The target is a VOC domain-containing protein from a Candidatus Bathyarchaeota archaeon, possibly a single domain of it.

Target sequence: MVFTMYSQNVIKAGKINHVAAVAKNLEESLKRHHEILGVEPWIIHYFVPPFHRETYVRERPANYTLKVAIAKMGDIYYELIEPQEGPSIHKEFLETKGEGLHHVGRRYNSLEEVKKDLEAFKTKGIKILQQGMFHGSHYFYLDTEPLIGVIYEIVYVPLEIKPARIYP

Starting binder sequence: MFLDEETFEVKKKFVKAVKEGLKELEDKPGSYSKKLLEMIEEFKEIVEEWEEDPSEDIFKELMDRLQELGVAYYEEKYGK

The predicted pose of the binder on its target:
């Protein structure tokens, strides 16, 4: 009986959509990644009000803002995130570990799939560290690092939006 | 074609989320430049147009204007 219930709640991770690093200064990090690794182009979004909303850190409302850049590296994306204002797990990372790789993420095809996996994580005692909405896209950071050594992120991006900027 | 029903629902939810964000902005009557206020009103007109006639052409214009508005808002509030 117990094994049957757990098998019905098994999360099967698909392909990694992106790996992400936290940066102290997005512009300086973009230059270094471009100069050292030849990574381009970078699409840049500003996760700020009014379209960055419904933001929570550890299940409490939090007003944080982020600068986000993403570029394709082969079959996956490389993401750089600079935390700007307010409390966020990205700011905590900078304060405790400095710049570095922060999470791996998977892109989901529907909110129904997202809800199913969020419930499965909850059943395993794994909480949401941070979540938000950006132009109708949703993201959720799971508290997986103590168990597997890396933060797992769920993203649902129903429509691609035009970037605020492209680097270079 | 019937395959576009799911895509239309996705766009509808997207537009709803954008409208909720704009409502929060309008509920906080801060000092916004005349240019930004005009861009907000122009964008709202395009949203209404799309809601009455949800064509691909109007949706493309909606997305272009949303990007322009987002950049203008960022420059005004966070630009240095």
């Amino acid at each position: 009986m117990v094994f049957t219930m757990y098998s019905q709640n098994v999360i099967k991770a698909g392909k990694i959509n992106h790996v992400a690093a936290v940066a102290k200064n997005l512009e300086e990090s973009l230059k270094r990644h471009h100069e050292i690794l030849g990574v381009e182009p970078w699409i840049i979004h500003y996760f700020v009000p009014p379209f960055h909303r419904e933001t929570y850190v550890r299940e409490r409302p939090a007003n944080y803002t982020l600068k986000v850049a993403i570029a394709k590296m082969g079959d996956i994306y490389y993401e750089l995130i600079e935390p700007q204002e307010g409390p966020s797990i990205h700011k905590e990372f900078l304060e405790t570990k400095g710049e570095g790789l922060h999470h791996v993420g998977r892109r989901y095809n529907s909110l129904e799939e997202v809800k199913k996996d969020l419930e499965a994580f909850k059943t395993k005692g794994i909480k949401i560290l941070q979540q938000g909405m950006f132009h109708g896209s949703h993201y959720f950071y799971l508290d997986t690092e103590p168990l597997i050594g890396v933060i797992y992120e769920i993203v649902y991006v129903p429509l691609e939006i035009k970037p605020a900027r492209i680097y270079p | 074609m019937f395959l576009d029903e799911e895509t239309f629902e996705v766009k509808k939810k997207f537009v709803k989320a954008v409208k909720e964000g704009l409502k929060e902005l309008e509920d906080k009557p801060g000092s916004y430049s005349k240019k930004l206020l005009e861009m907000i009103e122009e964008f709202k007109e395009i949203v209404e147009e799309w809601e009455e006639d949800p064509s691909e052409d109007i949706f493309k214009e909606l997305m272009d204007r949303l990007q322009e508005l987002g950049v203008a808002y960022y420059e005004e509030k966070y630009g240095k």

None of these binders has been made or tested; all structures and binding effects are predictions.

The first variant combines F14Y in helix 1 with V71M in helix 3. The binder's Phe14 lies against the target's His135, Leu159 and Ile161, and Val71 against its Ala164. Assessed computationally, the variant falls far short of the starting design. Tyr14 keeps the same neighbors and adds a hydrogen bond to His135, while Met71 still meets Ala164. These contacts do not explain the loss.

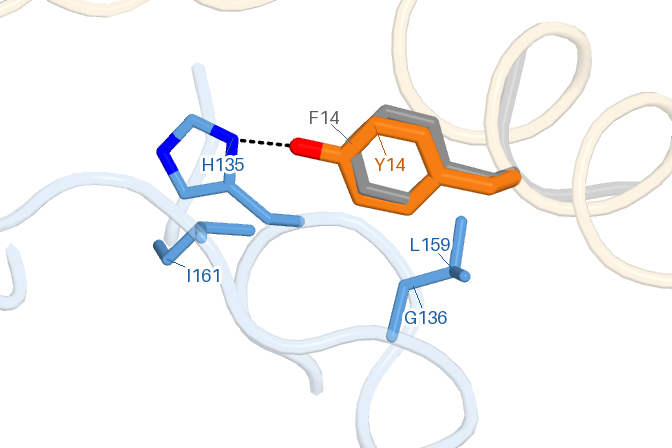
F14Y beside the target's His135, Leu159 and Ile161, with the old side chain gray, the new one orange and target residues blue. Only one of the repeated predictions is pictured each time, with dashes for its possible hydrogen bonds; the text counts only contacts that most of the models share.

E24T, L25M and Q67Y also go into the starting design. The binder's Glu24 forms a salt bridge with the target's Arg53, Leu25 touches its Pro50, and Gln67 meets its Lys162 and hydrogen-bonds to the Pro163 backbone. This binder is predicted to underperform the start. Met25 and Tyr67 stay on Pro50 and Lys162, but both polar links go, as do the binder's Asp64 salt bridge to target Lys162 and Tyr74 hydrogen bond to target Gln84. Thr24 only grazes Pro50, so too little may be gained in exchange.

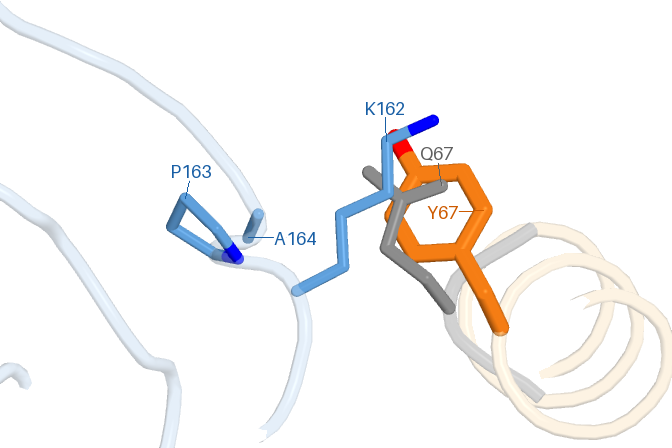
Q67Y with the target's Lys162, Pro163 and Ala164.

V18Y and Y74F alter the binder's Val18, which touches the target's Phe51, and Tyr74, which rests on the target's Tyr46 and Val48 and hydrogen-bonds to Gln84. Modelling estimates that the pair greatly diminishes binding. No reliable bound arrangement emerges, so crowding at position 18 and the missing hydroxyl at 74 are only guesses at the cause.

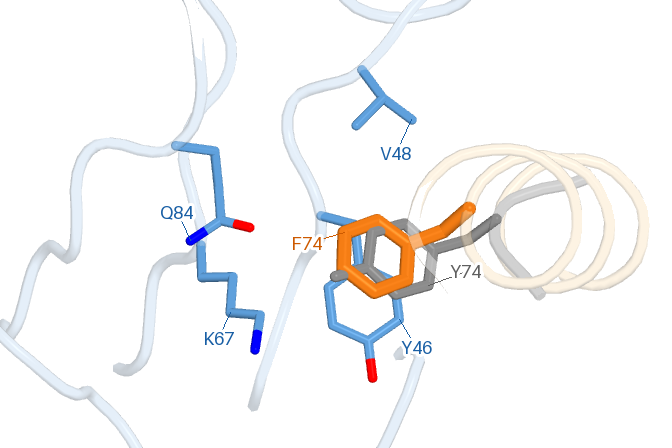
Y74F with the target's Tyr46, Val48 and Gln84.

The next replacements are E20K, Y73H and Y78L. The binder's Glu20 pairs with the target's Arg53, though near the like-charged Glu54. Tyr73 covers the target's Pro49 and Pro50, and Tyr78 its Val48 and Glu85. The computed verdict is sharply reduced binding. His73 adds a hydrogen bond to the Pro49 backbone, but Leu78 reaches only Val48, and Lys20 puts a positive charge against Arg53. Trading attraction for repulsion there probably contributes.

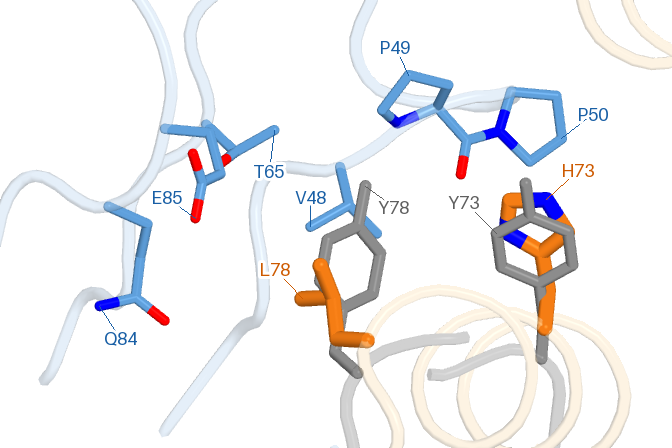
Y73H and Y78L with the target's Val48, Pro49, Pro50 and Glu85.

E24W, Q67H and G70Y change the binder's Glu24, paired with target Arg53; Gln67, on target Lys162 and Pro163; and Gly70, a helix 3 residue with no lasting contact. With these replacements, predicted affinity rises, and the variant becomes the current lead. Tyr70 fits among the target's Phe51, Phe134, His135 and Ala164, hydrogen-bonding to His45 and the Tyr46 backbone. Trp24 covers Pro49 and Pro50, and His67 stays on Lys162. The binder's Val18, Leu22 and Leu66 lose touch with Phe51. Filling the space above glycine with a ring and a bonding hydroxyl plausibly helps most, though it is not tested alone.

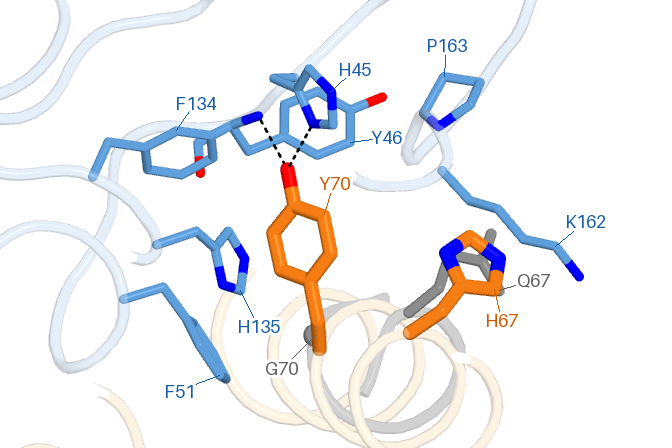
G70Y and Q67H with the target's His45, Tyr46, Phe51, Phe134, His135 and Lys162.

E20D and L25V shorten the binder's Glu20, salt-bridged to target Arg53, and Leu25, on target Pro50. By prediction, this is a heavy loss for binding against the current lead. Val25 still touches Pro50, but Asp20 hardly reaches Arg53. The right charge apparently needs enough length as well.

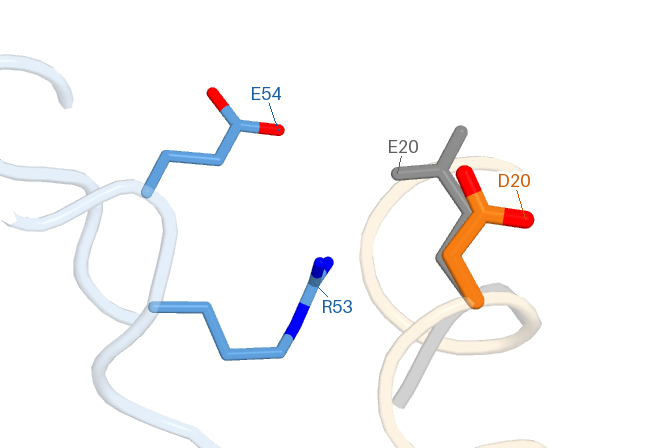
E20D with the target's Arg53 and Glu54.

E20H, L66F and Y78F come together. In the current lead, Glu20 pairs with the target's Arg53, Leu66 touches its His135 and Tyr78 its Val48. Assessed by modelling, the binder badly underperforms the lead. Phe66 adds contact with Phe51 and Phe78 keeps Val48, but His20 lies against Arg53 without a salt bridge. The binder's Ala17 backbone also loses its hydrogen bond to Arg53, leaving that arginine short of partners, a possible cause.

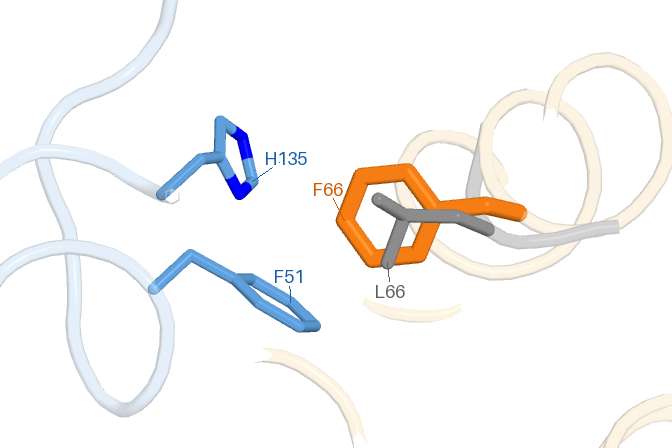
L66F with the target's Phe51 and His135.

V10S and Y73T affect the binder's Val10, in helix 1 against the target's Pro158 and Leu159, and Tyr73, now on its Pro50 and Phe51. The binder carrying them is expected to bind far more weakly than the current lead. Ser10 merely brushes Pro158, and Thr73 keeps only Phe51. Small polar side chains probably cover these nonpolar loop residues poorly.

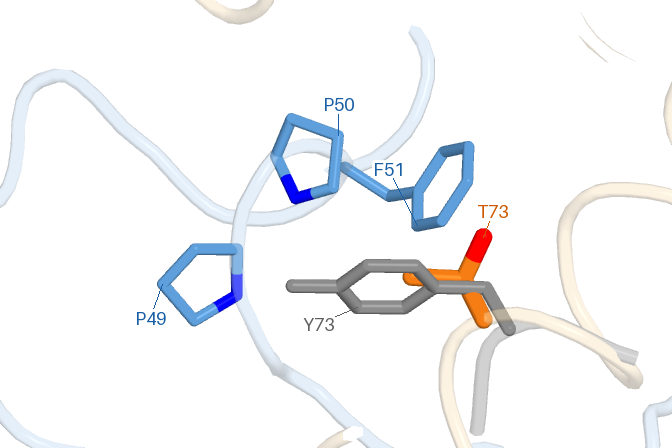
Y73T with the target's Pro49, Pro50 and Phe51.

V10L, E20Y and M63I replace the binder's Val10 (on target Pro158 and Leu159), Glu20 (paired with target Arg53) and Met63 (on target Ile161). The calculations estimate that binding drops steeply. Leu10 only skims its neighbors, Ile63 has no stable contact, and Tyr20 rests on Arg53 without a compensating charge. All three sites loosen, so any could be responsible.

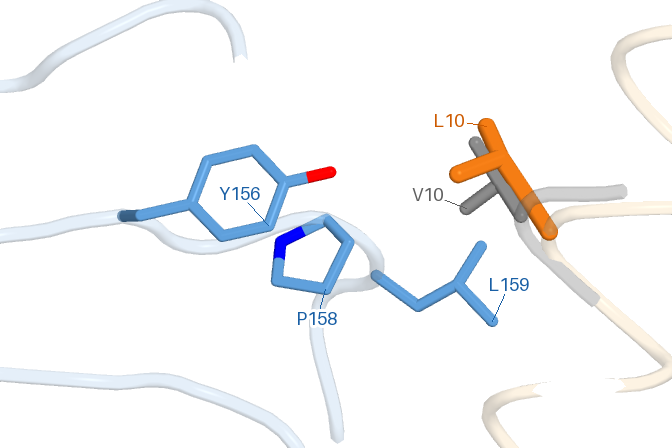
V10L with the target's Tyr156, Pro158 and Leu159.

V10I and A17F both fall in helix 1, where Val10 meets the target's Pro158 and Leu159 and the Ala17 backbone hydrogen-bonds to its Arg53. The predicted verdict is improved binding, making this the current lead. Ile10, branched like valine, holds the same contacts. Phe17 retains the backbone bond and spreads across the target's Phe51, Arg53, Met133, His135 and Gly136, while the binder's Leu66 regains Phe51. The new ring is the likelier source of the gain, since it covers surface that alanine cannot reach.

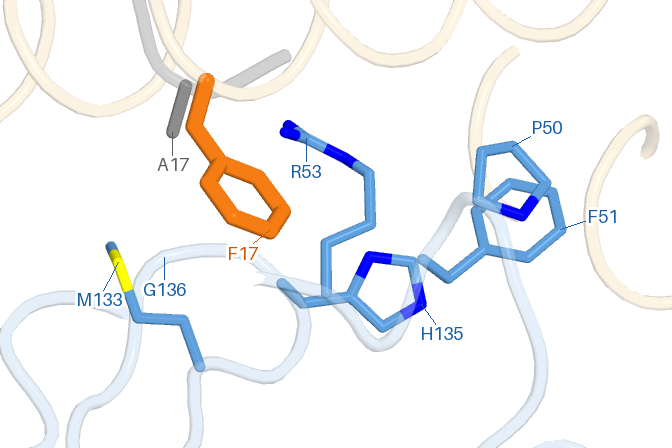
A17F with the target's Phe51, Arg53, Met133, His135 and Gly136.

The following variant carries G21T, K60E and L66F. The binder's Gly21 sits at the fringe of the target's Pro50 and Arg53, Lys60 has no regular partner, and Leu66 touches the target's Phe51 and His135. Computed affinity holds about steady, and the lead is unchanged. Thr21 meets Pro50 and Phe51 and hydrogen-bonds to Arg53, Phe66 keeps leucine's partners, and Glu60 stays clear. The binder's Phe14 loses His135 and Phe17 loses Gly136, perhaps cancelling the additions.

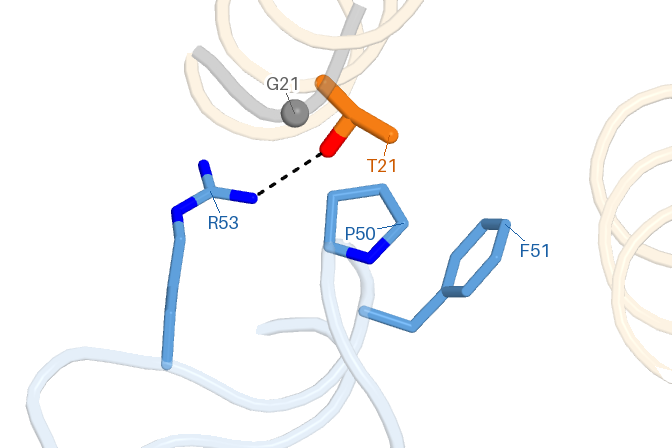
G21T with the target's Pro50, Phe51 and Arg53.

F59Y and L66E make helix 3 more polar, at Phe59, which touches the target's Leu159, and Leu66, on its Phe51 and His135. In the prediction, this makes little difference to binding, so the current lead stays. Tyr59 nearly leaves Leu159, and Glu66 swaps nonpolar contact for a hydrogen bond to His135. Position 66 seems able to serve that histidine either way.

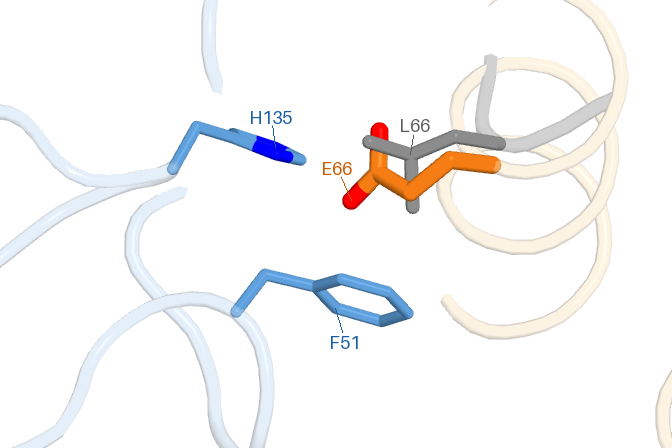
L66E with the target's Phe51 and His135.

E20A, G21T and W24D rework one face of helix 1, where Glu20 pairs with the target's Arg53, Gly21 grazes Pro50 and Arg53, and Trp24 covers Pro49 and Pro50. Assessed computationally, the binder performs like the current lead, which is retained. Ala20 gives up the salt bridge, but Asp24 forms its own with Arg53. Thr21 contacts Pro50 and Phe51 and hydrogen-bonds to the Pro50 backbone. This suggests that the arginine's acidic partner can come from another turn of the helix.

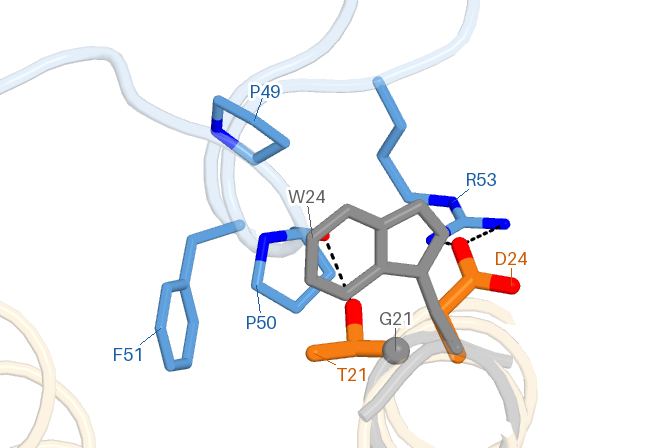
W24D and G21T with the target's Pro49, Pro50, Phe51 and Arg53.

W24D is then combined with E56K and R65K. The binder's Trp24 covers the target's Pro49 and Pro50, while Glu56 and Arg65 in helix 3 have no persistent contacts. This binder is predicted to underperform the current lead. Neither lysine engages the target, and with Glu20 still present, Asp24 only brushes Arg53. The proline contacts are likely lost for no return, with no Thr21 to make up for them.

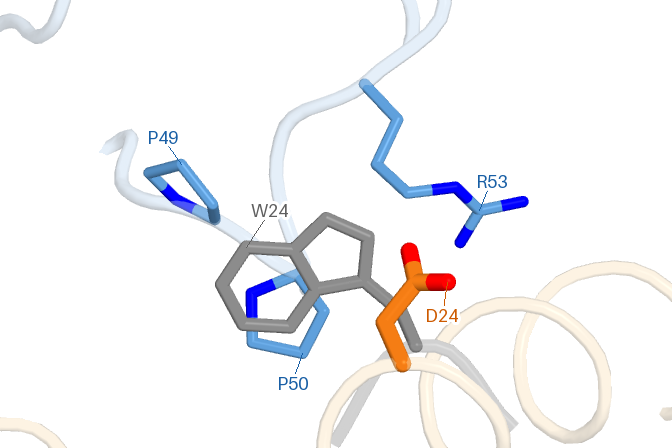
W24D with the target's Pro49, Pro50 and Arg53.

K11F and L66F put rings at the binder's Lys11, which makes no consistent contact, and Leu66, on the target's Phe51 and His135. Modelling estimates essentially unchanged binding, and the current lead stands. Phe11 reaches the target's Leu159 and Phe66 extends to its Ile161, yet the wider contact brings no evident benefit. Two neutral variants now carry Phe66, so the earlier loss with it probably came from E20H or Y78F.

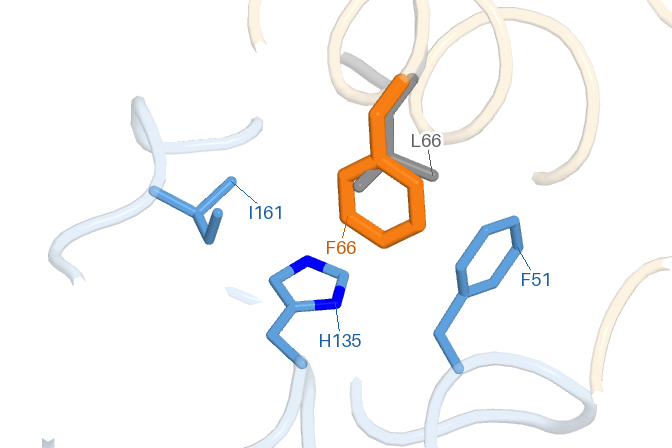
L66F with the target's Phe51, His135 and Ile161.

F14V and D64W replace the binder's Phe14, on the target's His135 and Leu159, and Asp64, which has no steady partner in the current lead. The computed verdict is reduced binding. Trp64 reaches the target's Lys162, but Val14 loses His135, and the binder's Ile10 and Leu66 slip off Leu159 and Phe51 respectively. Valine seems too small to span both loops.

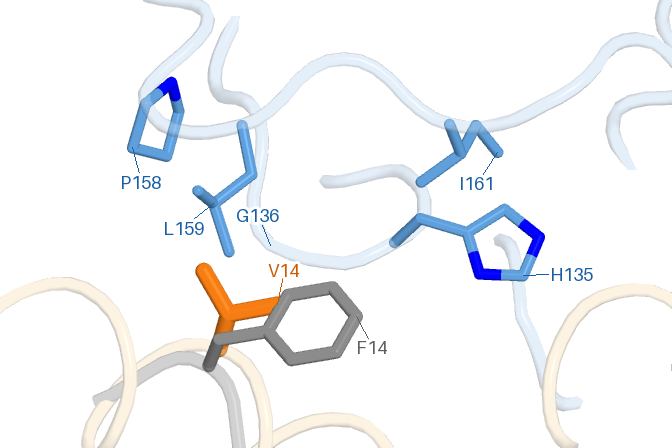
F14V with the target's His135, Pro158, Leu159 and Ile161.

The best design carries V10I, A17F, E24W, Q67H and G70Y, and is predicted to bind far better than the start, through a confidently modelled interface.

Final binder sequence: MFLDEETFEIKKKFVKFVKEGLKWLEDKPGSYSKKLLEMIEEFKEIVEEWEEDPSEDIFKELMDRLHELYVAYYEEKYGK

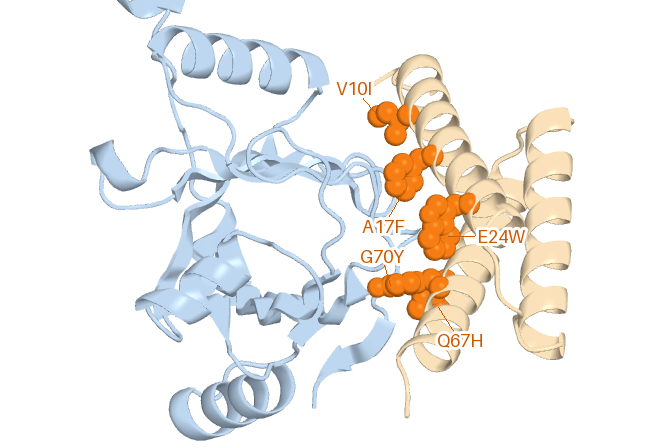
The whole final complex, with the target pale blue, the binder pale orange and side chains that differ from the start as orange spheres.

The predictions favor aromatic side chains in unfilled space near the target's Phe51 and His135: phenylalanine at binder position 17, and tyrosine at 70, which also bonds to the target's His45 and Tyr46. Around these, the binder's Trp24, Leu25, Tyr73, Tyr74 and Tyr78 cover the target's Tyr46 to Phe51 stretch. Isoleucine at 10 and phenylalanine at 14 suit the target's Leu159 loop, and His67 rests on its Lys162. The target's Arg53 appears to want an acid within reach, either Glu20 or Asp24 in the company of Ala20 and Thr21. Position 66 tolerates leucine, phenylalanine or glutamate.

The predictions disfavor leaving Arg53 without a salt bridge, small polar residues at 10 and 73, and tyrosine or valine at 14. Because replacements always come in groups, each single-position preference is an inference, and an added contact alone does not guarantee better predicted binding.